Designing a minibinder for a fumarylacetoacetate hydrolase family protein

The target is a fumarylacetoacetate hydrolase family protein from Actinomycetes, or possibly one domain of it. The site is made mostly of strands and loops, with a few helical residues. All structures and binding outcomes here are computational predictions, and none comes from an assay.

The target sequence: MRTGHGAGSAVTAPGDDIRLPAVAADQVDYEGEVAVVIGRSASAVSTAEAPSHIAGLTIANDVSARDIQQRAMSGDPTASIGVAKSFDTFKPLGPCLVTTDELTAAIDLRLRTLVNGDVRQDDRTSSFIHGVADLISYLSRYQTLEPGDVILTGTPRGAGVFSGRHLRPGDVVEVEVEHIGTLRNRVRAAPEGASTGT

The starting minibinder, 83 residues long: MEIIRFRGLPFDEDDLFDDFELYFERFIEFIKDDYSEEDIEKLKELAKKGAKSNGGKNENGRKELKLDKPILDLFKFISKLLQ

Predicted structure:
Amino acid sequence: MRTGHGAGSAVTAPGDDIRLPAVAADQVDYEGEVAVVIGRSASAVSTAEAPSHIAGLTIANDVSARDIQQRAMSGDPTASIGVAKSFDTFKPLGPCLVTTDELTAAIDLRLRTLVNGDVRQDDRTSSFIHGVADLISYLSRYQTLEPGDVILTGTPRGAGVFSGRHLRPGDVVEVEVEHIGTLRNRVRAAPEGASTGT
Amino acid sequence: MEIIRFRGLPFDEDDLFDDFELYFERFIEFIKDDYSEEDIEKLKELAKKGAKSNGGKNENGRKELKLDKPILDLFKFISKLLQ
């Protein structure tokens, strides 16, 4: 299982803009995800113990610059998958952190991602996420999970990378998750030369 | 999968959801002598902004904490401060 660390500086609020970066504005993509927030330190915890360490669930959009990601996967030493996902505003998060007291350990929620009202992702978390308890147990064997750690649990099929449908200026991206709400952000053009081609 | 780390987030989840303002008043009081007056005043400002919209239960009866800009700014600041 591959684990990466997201940049806290990339986190942006519901209603704020996803800013297309000037250096990689053309192939920016969405990934709707449920995010698990850790509420209590977890080190080498069992699957049975893991739920007691969850503060709650929220929504994330794991925004990605696919051109940079593809360069990294092709061996370009000046690119990395981490950089592709770490631009300012590339981690929309929210709109709420919701407790899991009433949810089962096998969290089963409908997730939809829409761009300008068009459904791009539509699946249930039970079909594309390993059990959250198993994930927490696994990760806690490699590192201590601490209060405030936000674990992005994966995205279903339907990201724009396979259709070539990237986010464009003026697009509205919504990630909707049953019982949590809708995370909504507008896409804004790169500030310098975006309209004239730099 | 990715892990985003907001270090130093709330220690008592019940108070965080039930009484956000009280939770952060206690938190700030607990750490205030370890940090500059400037940092503590900024922390108080962010916590006050966050308190305006938080607490209670959502439309489905679940406890929730709104993750609006003031709250996310607060979490980022706490994480940087306690790094």

The binder's first strand, M1 to I4, makes backbone hydrogen bonds with the target's N-terminal segment and with target V150 and L152. Binder K63, L65 and L67 run along target T99, L97 and P95. Every mutation is in the binder, and each variant is built on, and compared with, the best design so far, called the parent sequence.

Binder E2 forms a salt bridge with target K91, close to target D62. Binder F17 rests on target L97 and T99, and binder L67 on target T58, G94, C96 and L97. In which direction do E2->K, F17->Y and L67->V push binding?

Prediction: Sharply downward. The variant cannot be placed reliably, so there are no new contacts to read. A lysine facing target K91 plausibly turns attraction into repulsion, though the other mutations may share the blame.

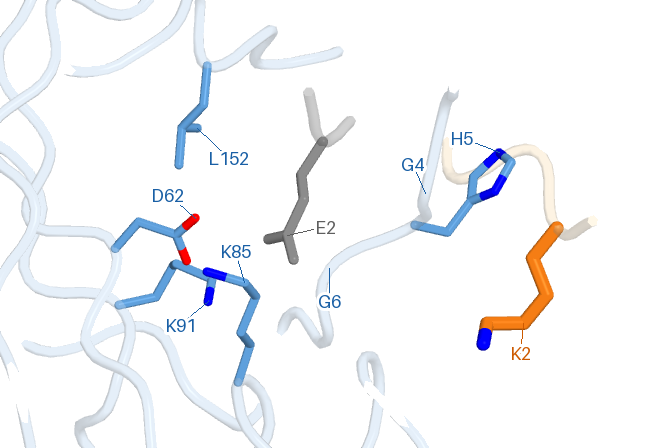
E2->K overlaid on the parent's pose near target D62, K85 and K91, with the old side chain gray, the new one orange and target residues blue. The close-ups each come from a single predicted structure, whose polar contacts are dashed; the text goes by what most predictions agree on, which may be fewer bonds.

Binder R7 touches target E146, binder E13 grazes target I54, and binder L67 sits in a loop against target T58 and L97. What do R7->Q, E13->L and L67->Y do to binding?

Prediction: They weaken it. Q7 finds no lasting partner, and binder F6 lets go of target G148. That loss may outweigh what L13 gains at target G39 and A55, and Y67 at target L93.

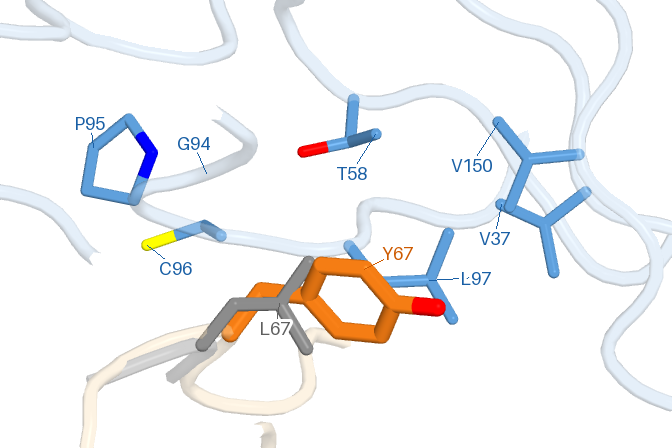
L67->Y among target T58, G94, C96 and L97.

In the first strand, binder E2 pairs with target K91, and binder I4 touches target G6, V11, K91 and L152. In the first helix, binder F17 covers target L97 and T99. Would E2->D, I4->M and F17->E help or hurt the interaction?

Prediction: Hurt, badly. D2 loses the salt bridge yet stays near the negative target D62, E17 has no stable contact, and the strand loses backbone bonds to target G4 and G6. Aspartate keeps the charge but may lack the reach.

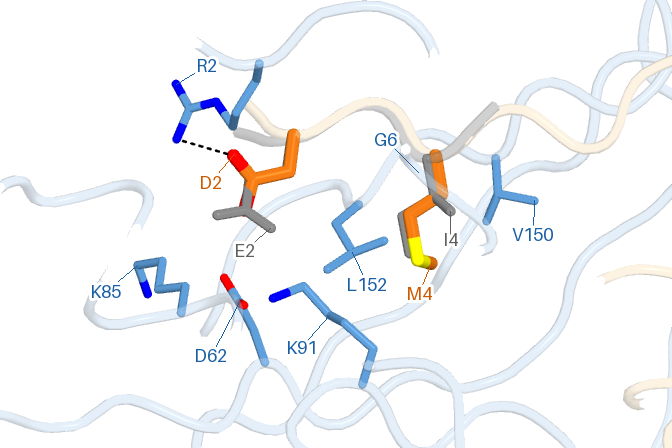
I4->M and E2->D near target D62, K91, V150 and L152.

Binder I4 and F6 both lean on target V11, with F6 also on target G148 and V150. Binder K66 only brushes target P95 and C96. Would you estimate that I4->Q, F6->M and K66->R improve, impair or maintain binding?

Prediction: Likely impair. Q4 hydrogen-bonds to the backbone of target A7 but leaves target G6 and L152, and M6 leaves target V11. The polar bond probably fails to repay the lost nonpolar packing.

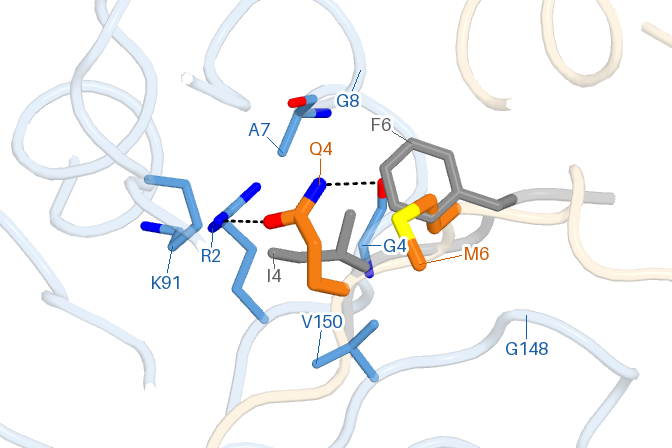
I4->Q and F6->M near target A7, K91, G148 and V150.

Binder I3 lies against target T3, L139 and D149, binder E64 skims target C96 to V98, and binder L67 has target C96 among its neighbors. In which direction do I3->V, E64->H and L67->F push binding?

Prediction: Downward. V3 keeps its backbone bonds but no longer reaches target T3 or L139, and F67 loses target C96. Side-chain fit seems to matter even when strand pairing survives.

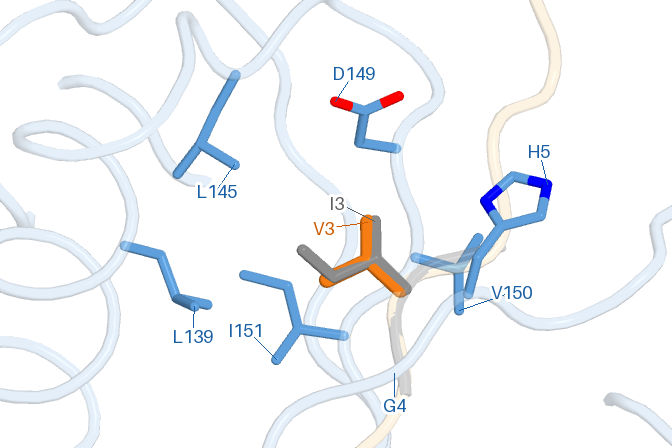
I3->V near target G4, L139 and D149.

Binder M1 nestles among target M1, L135 and L139. Binder N60 just reaches target H179, and binder L65 bonds to target L97 through the backbone. What do M1->N, N60->T and L65->W do to binding?

Prediction: They weaken it. N1 gains a hydrogen bond to the backbone of target L152 but gives up target M1 and L139, while binder F17 comes off target L97 and T99. Asparagine is probably too short and polar for its greasy surroundings.

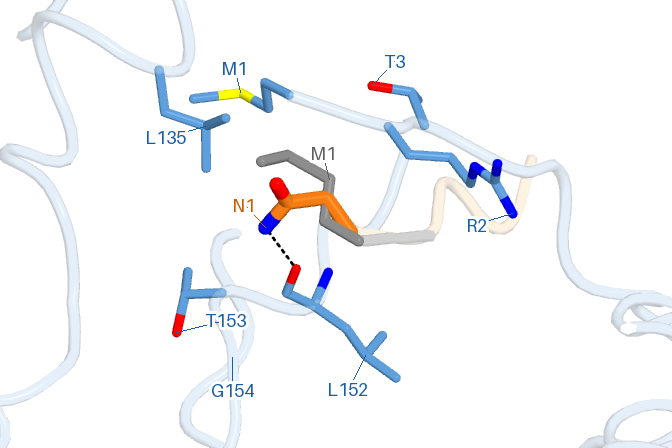
M1->N near target M1, L135 and L152.

Binder R7 touches target E146 from a loop. In the fourth helix, binder K69 touches target A13, and binder S79 has no regular partner. Would R7->F, K69->R and S79->N help or hurt the interaction?

Prediction: Help, and all three mutations enter the parent sequence. F7 settles on target V37, L93, G148 and V150, taking over the backbone bond to G148 from binder F6. R69 forms a salt bridge with target D16, and N79 stays unengaged. Covering the hydrophobic patch is a likely gain, though no mutation is tested alone.

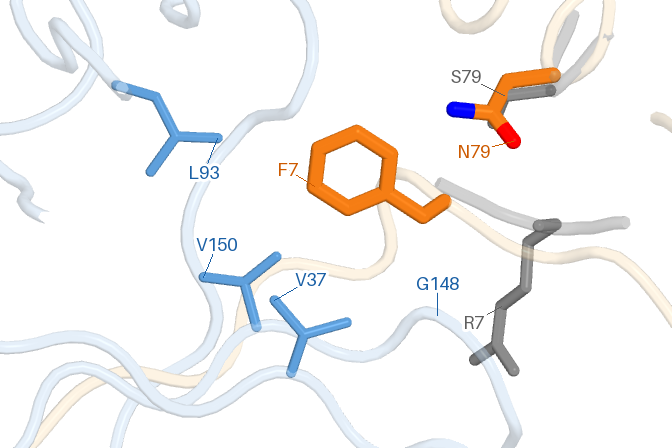
R7->F and S79->N, with the old binder overlaid on the new pose, and target V37, L93, G148 and V150.

Binder F7 now occupies that patch, binder E2 still pairs with target K91, and binder E13 grazes target G39. Would you estimate that E2->R, F7->L and E13->G improve, impair or maintain binding?

Prediction: Likely impair. R2 loses the salt bridge and lies near the positive target K85. L7 keeps the patch apart from target L93, and G13 makes a backbone bond to target G39. The charge reversal is the likeliest culprit.

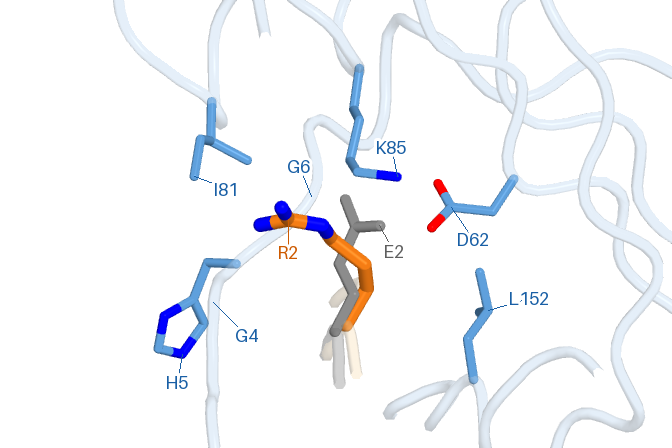
E2->R near target D62, K85 and L152.

Binder E2 and R69 form salt bridges with target K91 and D16 respectively, and binder I3 meets target L139 and D149. In which direction do E2->V, I3->K and R69->H push binding?

Prediction: Steeply downward, with no dependable bound structure. Removing those salt bridges while putting a charge beside target L139 could explain it, but the effects cannot be separated.

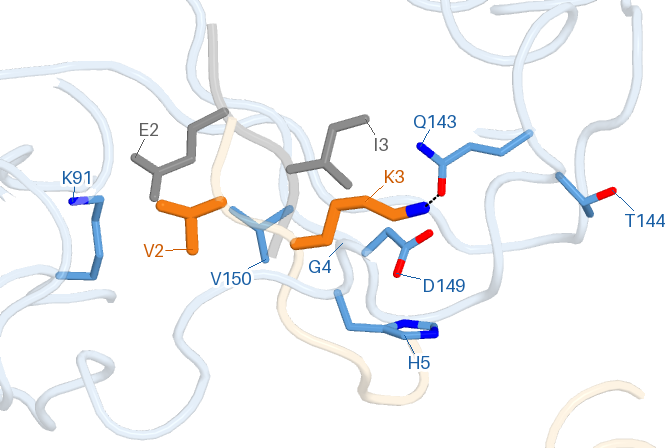
I3->K and E2->V near target G4, K91 and D149.

Binder E13, in the first helix, hardly engages target G39, and binder I4's former partner, target V11, lies near target A13, where binder L72 rests. What do E13->Y and L72->I do to binding?

Prediction: They strengthen it, and both join the parent sequence. Y13 makes a backbone bond to target G39 and spreads over target G39, A55, P147 and G148. I72 touches both target V11 and A13. The broad ring and the branched side chain may each cover surface that was underused.

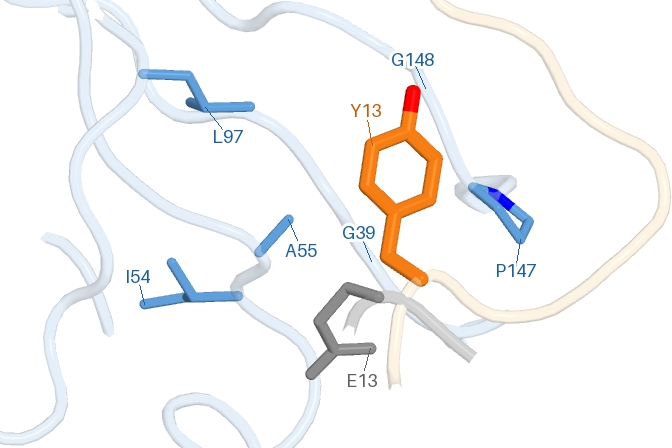
E13->Y among target G39, A55, P147 and G148.

Binder M1 contacts target M1, L135, L139 and I151, binder Y13 covers the surface around target A55, and binder R69 pairs with target D16. Would M1->W, Y13->S and R69->H help or hurt the interaction?

Prediction: Hurt. W1 loses target I151 and the backbone bond to target G4. S13 keeps its backbone bond but none of the ring's packing, and H69 offers target D16 a hydrogen bond in place of a salt bridge. Each could contribute.

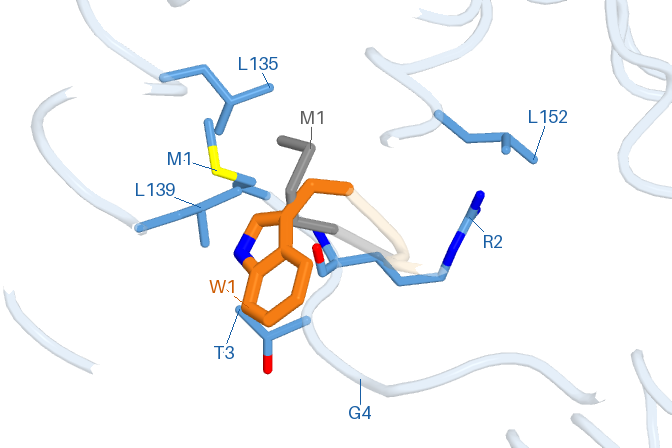
M1->W near target R2, T3, L135 and L139.

Binder F7 sits on target V37, L93, G148 and V150, and binder D12 lies against target R40. Would you estimate that F7->Y and D12->E improve, impair or maintain binding?

Prediction: Likely impair. E12 still touches target R40, but Y7 makes no persistent contact at all. The nonpolar patch presumably has little to offer a hydroxyl group that must give up water to enter it.

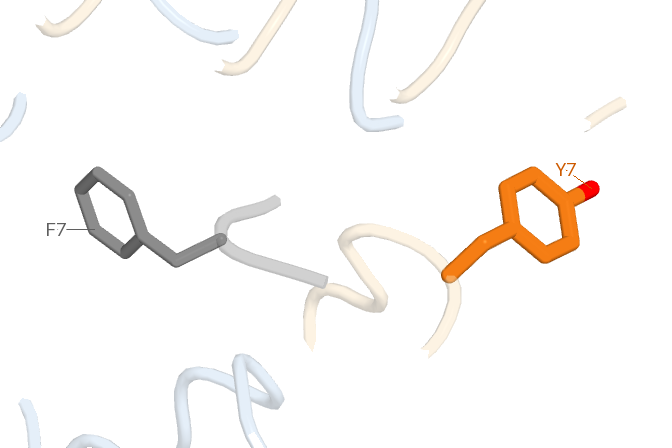
F7->Y, with the old binder overlaid on the new pose and no target residue near enough to draw.

Binder D12 touches target R40, binder E64 touches target C96 and V98, and binder L67 fits against target T58 and G94 to L97. In which direction do D12->T, E64->L and L67->K push binding?

Prediction: Far downward. No trustworthy placement emerges, but the parent's structure suggests that K67 would have to bury a charge among uncharged, largely nonpolar neighbors.

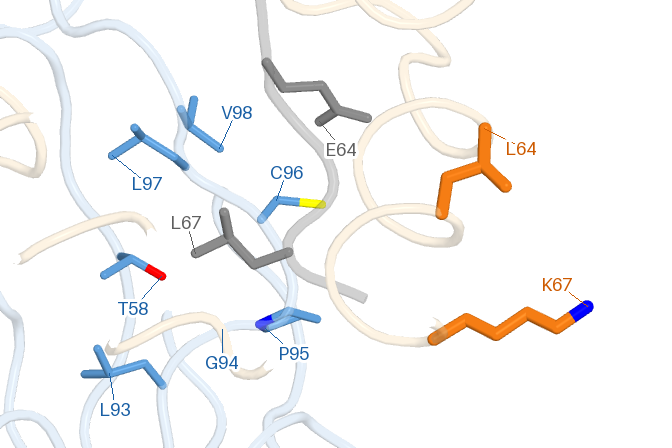
L67->K and E64->L overlaid on the parent's pose near target T58, C96, L97 and V98.

Binder R62 touches target V98 and hydrogen-bonds to the backbone of target H179. Binder E64 meets target C96 and V98, and binder I72 meets target V11 and A13. What do R62->A, E64->D and I72->K do to binding?

Prediction: They weaken it greatly, leaving the binder's position uncertain. Lysine probably suits target V11 and A13 poorly, and shortening the other two side chains may cost packing around target V98.

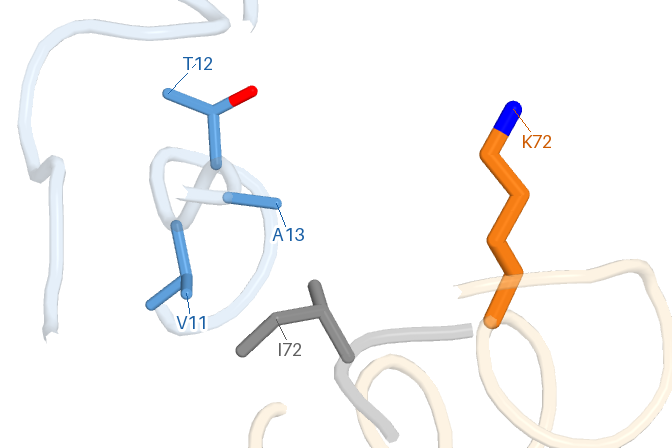
I72->K overlaid on the parent's pose beside target V11, T12 and A13.

Binder R5 touches target E146 and forms a salt bridge with target D149. Binder F7 covers the patch at target V37, and binder R69 pairs with target D16. Would R5->T, F7->R and R69->K help or hurt the interaction?

Prediction: Hurt. T5 loses the salt bridge, and R7 leaves the patch, only skimming target T144, E146 and D149. K69 still pairs with target D16, so positions 5 and 7 are the likelier causes.

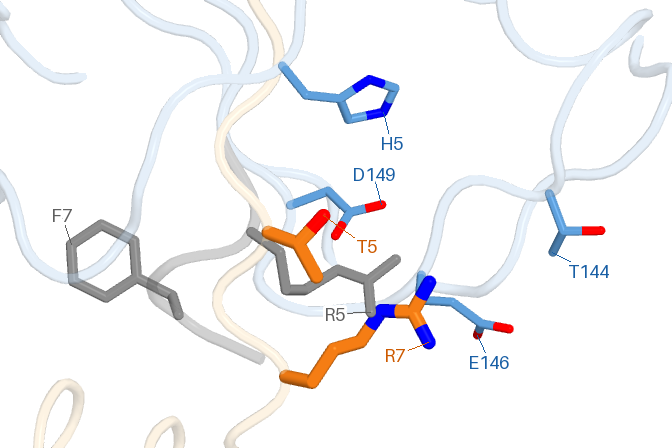
F7->R and R5->T, with the old binder overlaid on the new pose, near target T144, E146 and D149.

In the loop after the first strand, binder F6 touches target G8 and V11, and binder D12 touches target R40. Would you estimate that F6->I and D12->N improve, impair or maintain binding?

Prediction: Likely impair. Both new residues keep the same partners, so their own contacts do not explain the result. Packing lost elsewhere, at target T3, A55 and I151, may reflect a small shift of the binder.

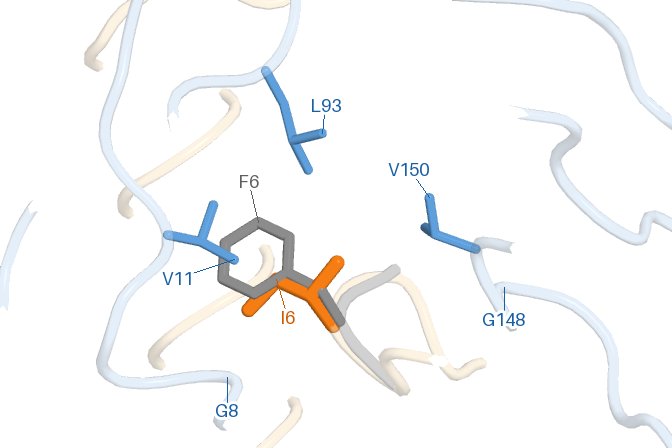
F6->I near target G8, V11 and V150.

Binder M1 makes backbone bonds with target R2 and G4, its side chain among target M1, L135, L139 and I151. Binder K63 both bonds to and leans on target T99. In which direction do M1->W and K63->S push binding?

Prediction: Downward. W1 loses those backbone bonds along with target M1 and I151, while S63 keeps its hydrogen bonds but not its packing. Both variants with W1 lose strand pairing, which suggests the ring is too bulky here.

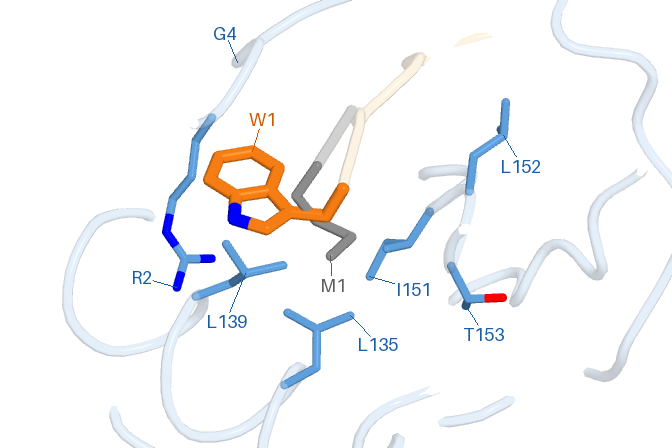
M1->W near target R2, G4, L135, L139 and I151.

Binder R5 engages target E146 and D149, binder F7 covers target V37, L93, G148 and V150, and binder E64 touches target C96 and V98. What do R5->K, F7->L and E64->I do to binding?

Prediction: They strengthen it, and all three are carried forward. K5 keeps the salt bridge, L7 keeps the patch except target L93, and I64 gives target V98 a nonpolar partner. Binder L9 also gains a backbone bond to target P147. No single mutation can claim the gain, but the earlier loss with L7 now looks more attributable to E2->R or E13->G.

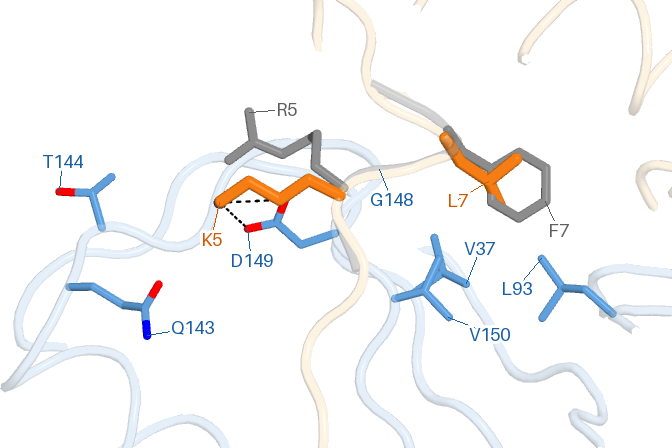
F7->L and R5->K near target V37, G148, D149 and V150.

That variant is the best overall, predicted to bind far better than the start and with a confidently modelled interface. Relative to the start, it carries R5->K, R7->L, E13->Y, E64->I, K69->R, L72->I and S79->N.

Its sequence: MEIIKFLGLPFDYDDLFDDFELYFERFIEFIKDDYSEEDIEKLKELAKKGAKSNGGKNENGRKILKLDRPIIDLFKFINKLLQ

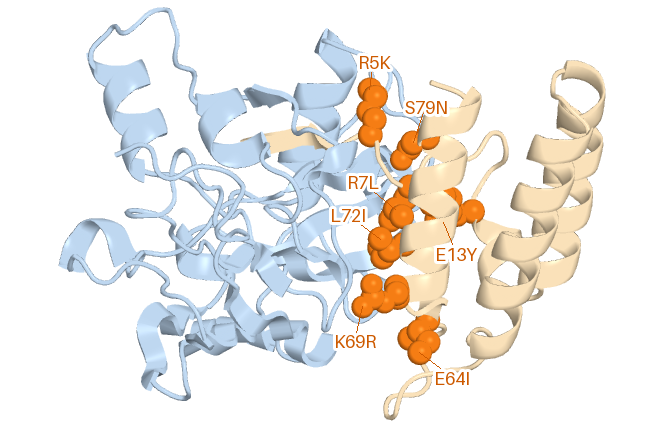
The whole final complex, with the target pale blue, the binder pale orange and the side chains that differ from the start as orange spheres.

What, then, does this target want from a binder? Because the mutations come in groups, each preference is an inference. The predictions favor backbone pairing along binder positions 1 to 4 and 63 to 67, supported by well-fitted nonpolar side chains: a flexible methionine at 1 against target L135 and L139, isoleucines at 3 and 4, and leucine at 67 beside target T58 and C96. They also favor phenylalanine at 6 and 17, leucine or phenylalanine at 7 on target V37 and V150, tyrosine at 13 over target A55 and P147, and isoleucines at 64 and 72 against target V98 and V11 respectively.

The favored charges have partners: glutamate at 2 for target K91, lysine or arginine at 5 for target D149, and arginine at 69 for target D16. The predictions argue against shortening, removing or reversing the acid at 2, putting polar or charged groups at 7, 67 or 72, and resizing the side chains at 1, 3 and 67.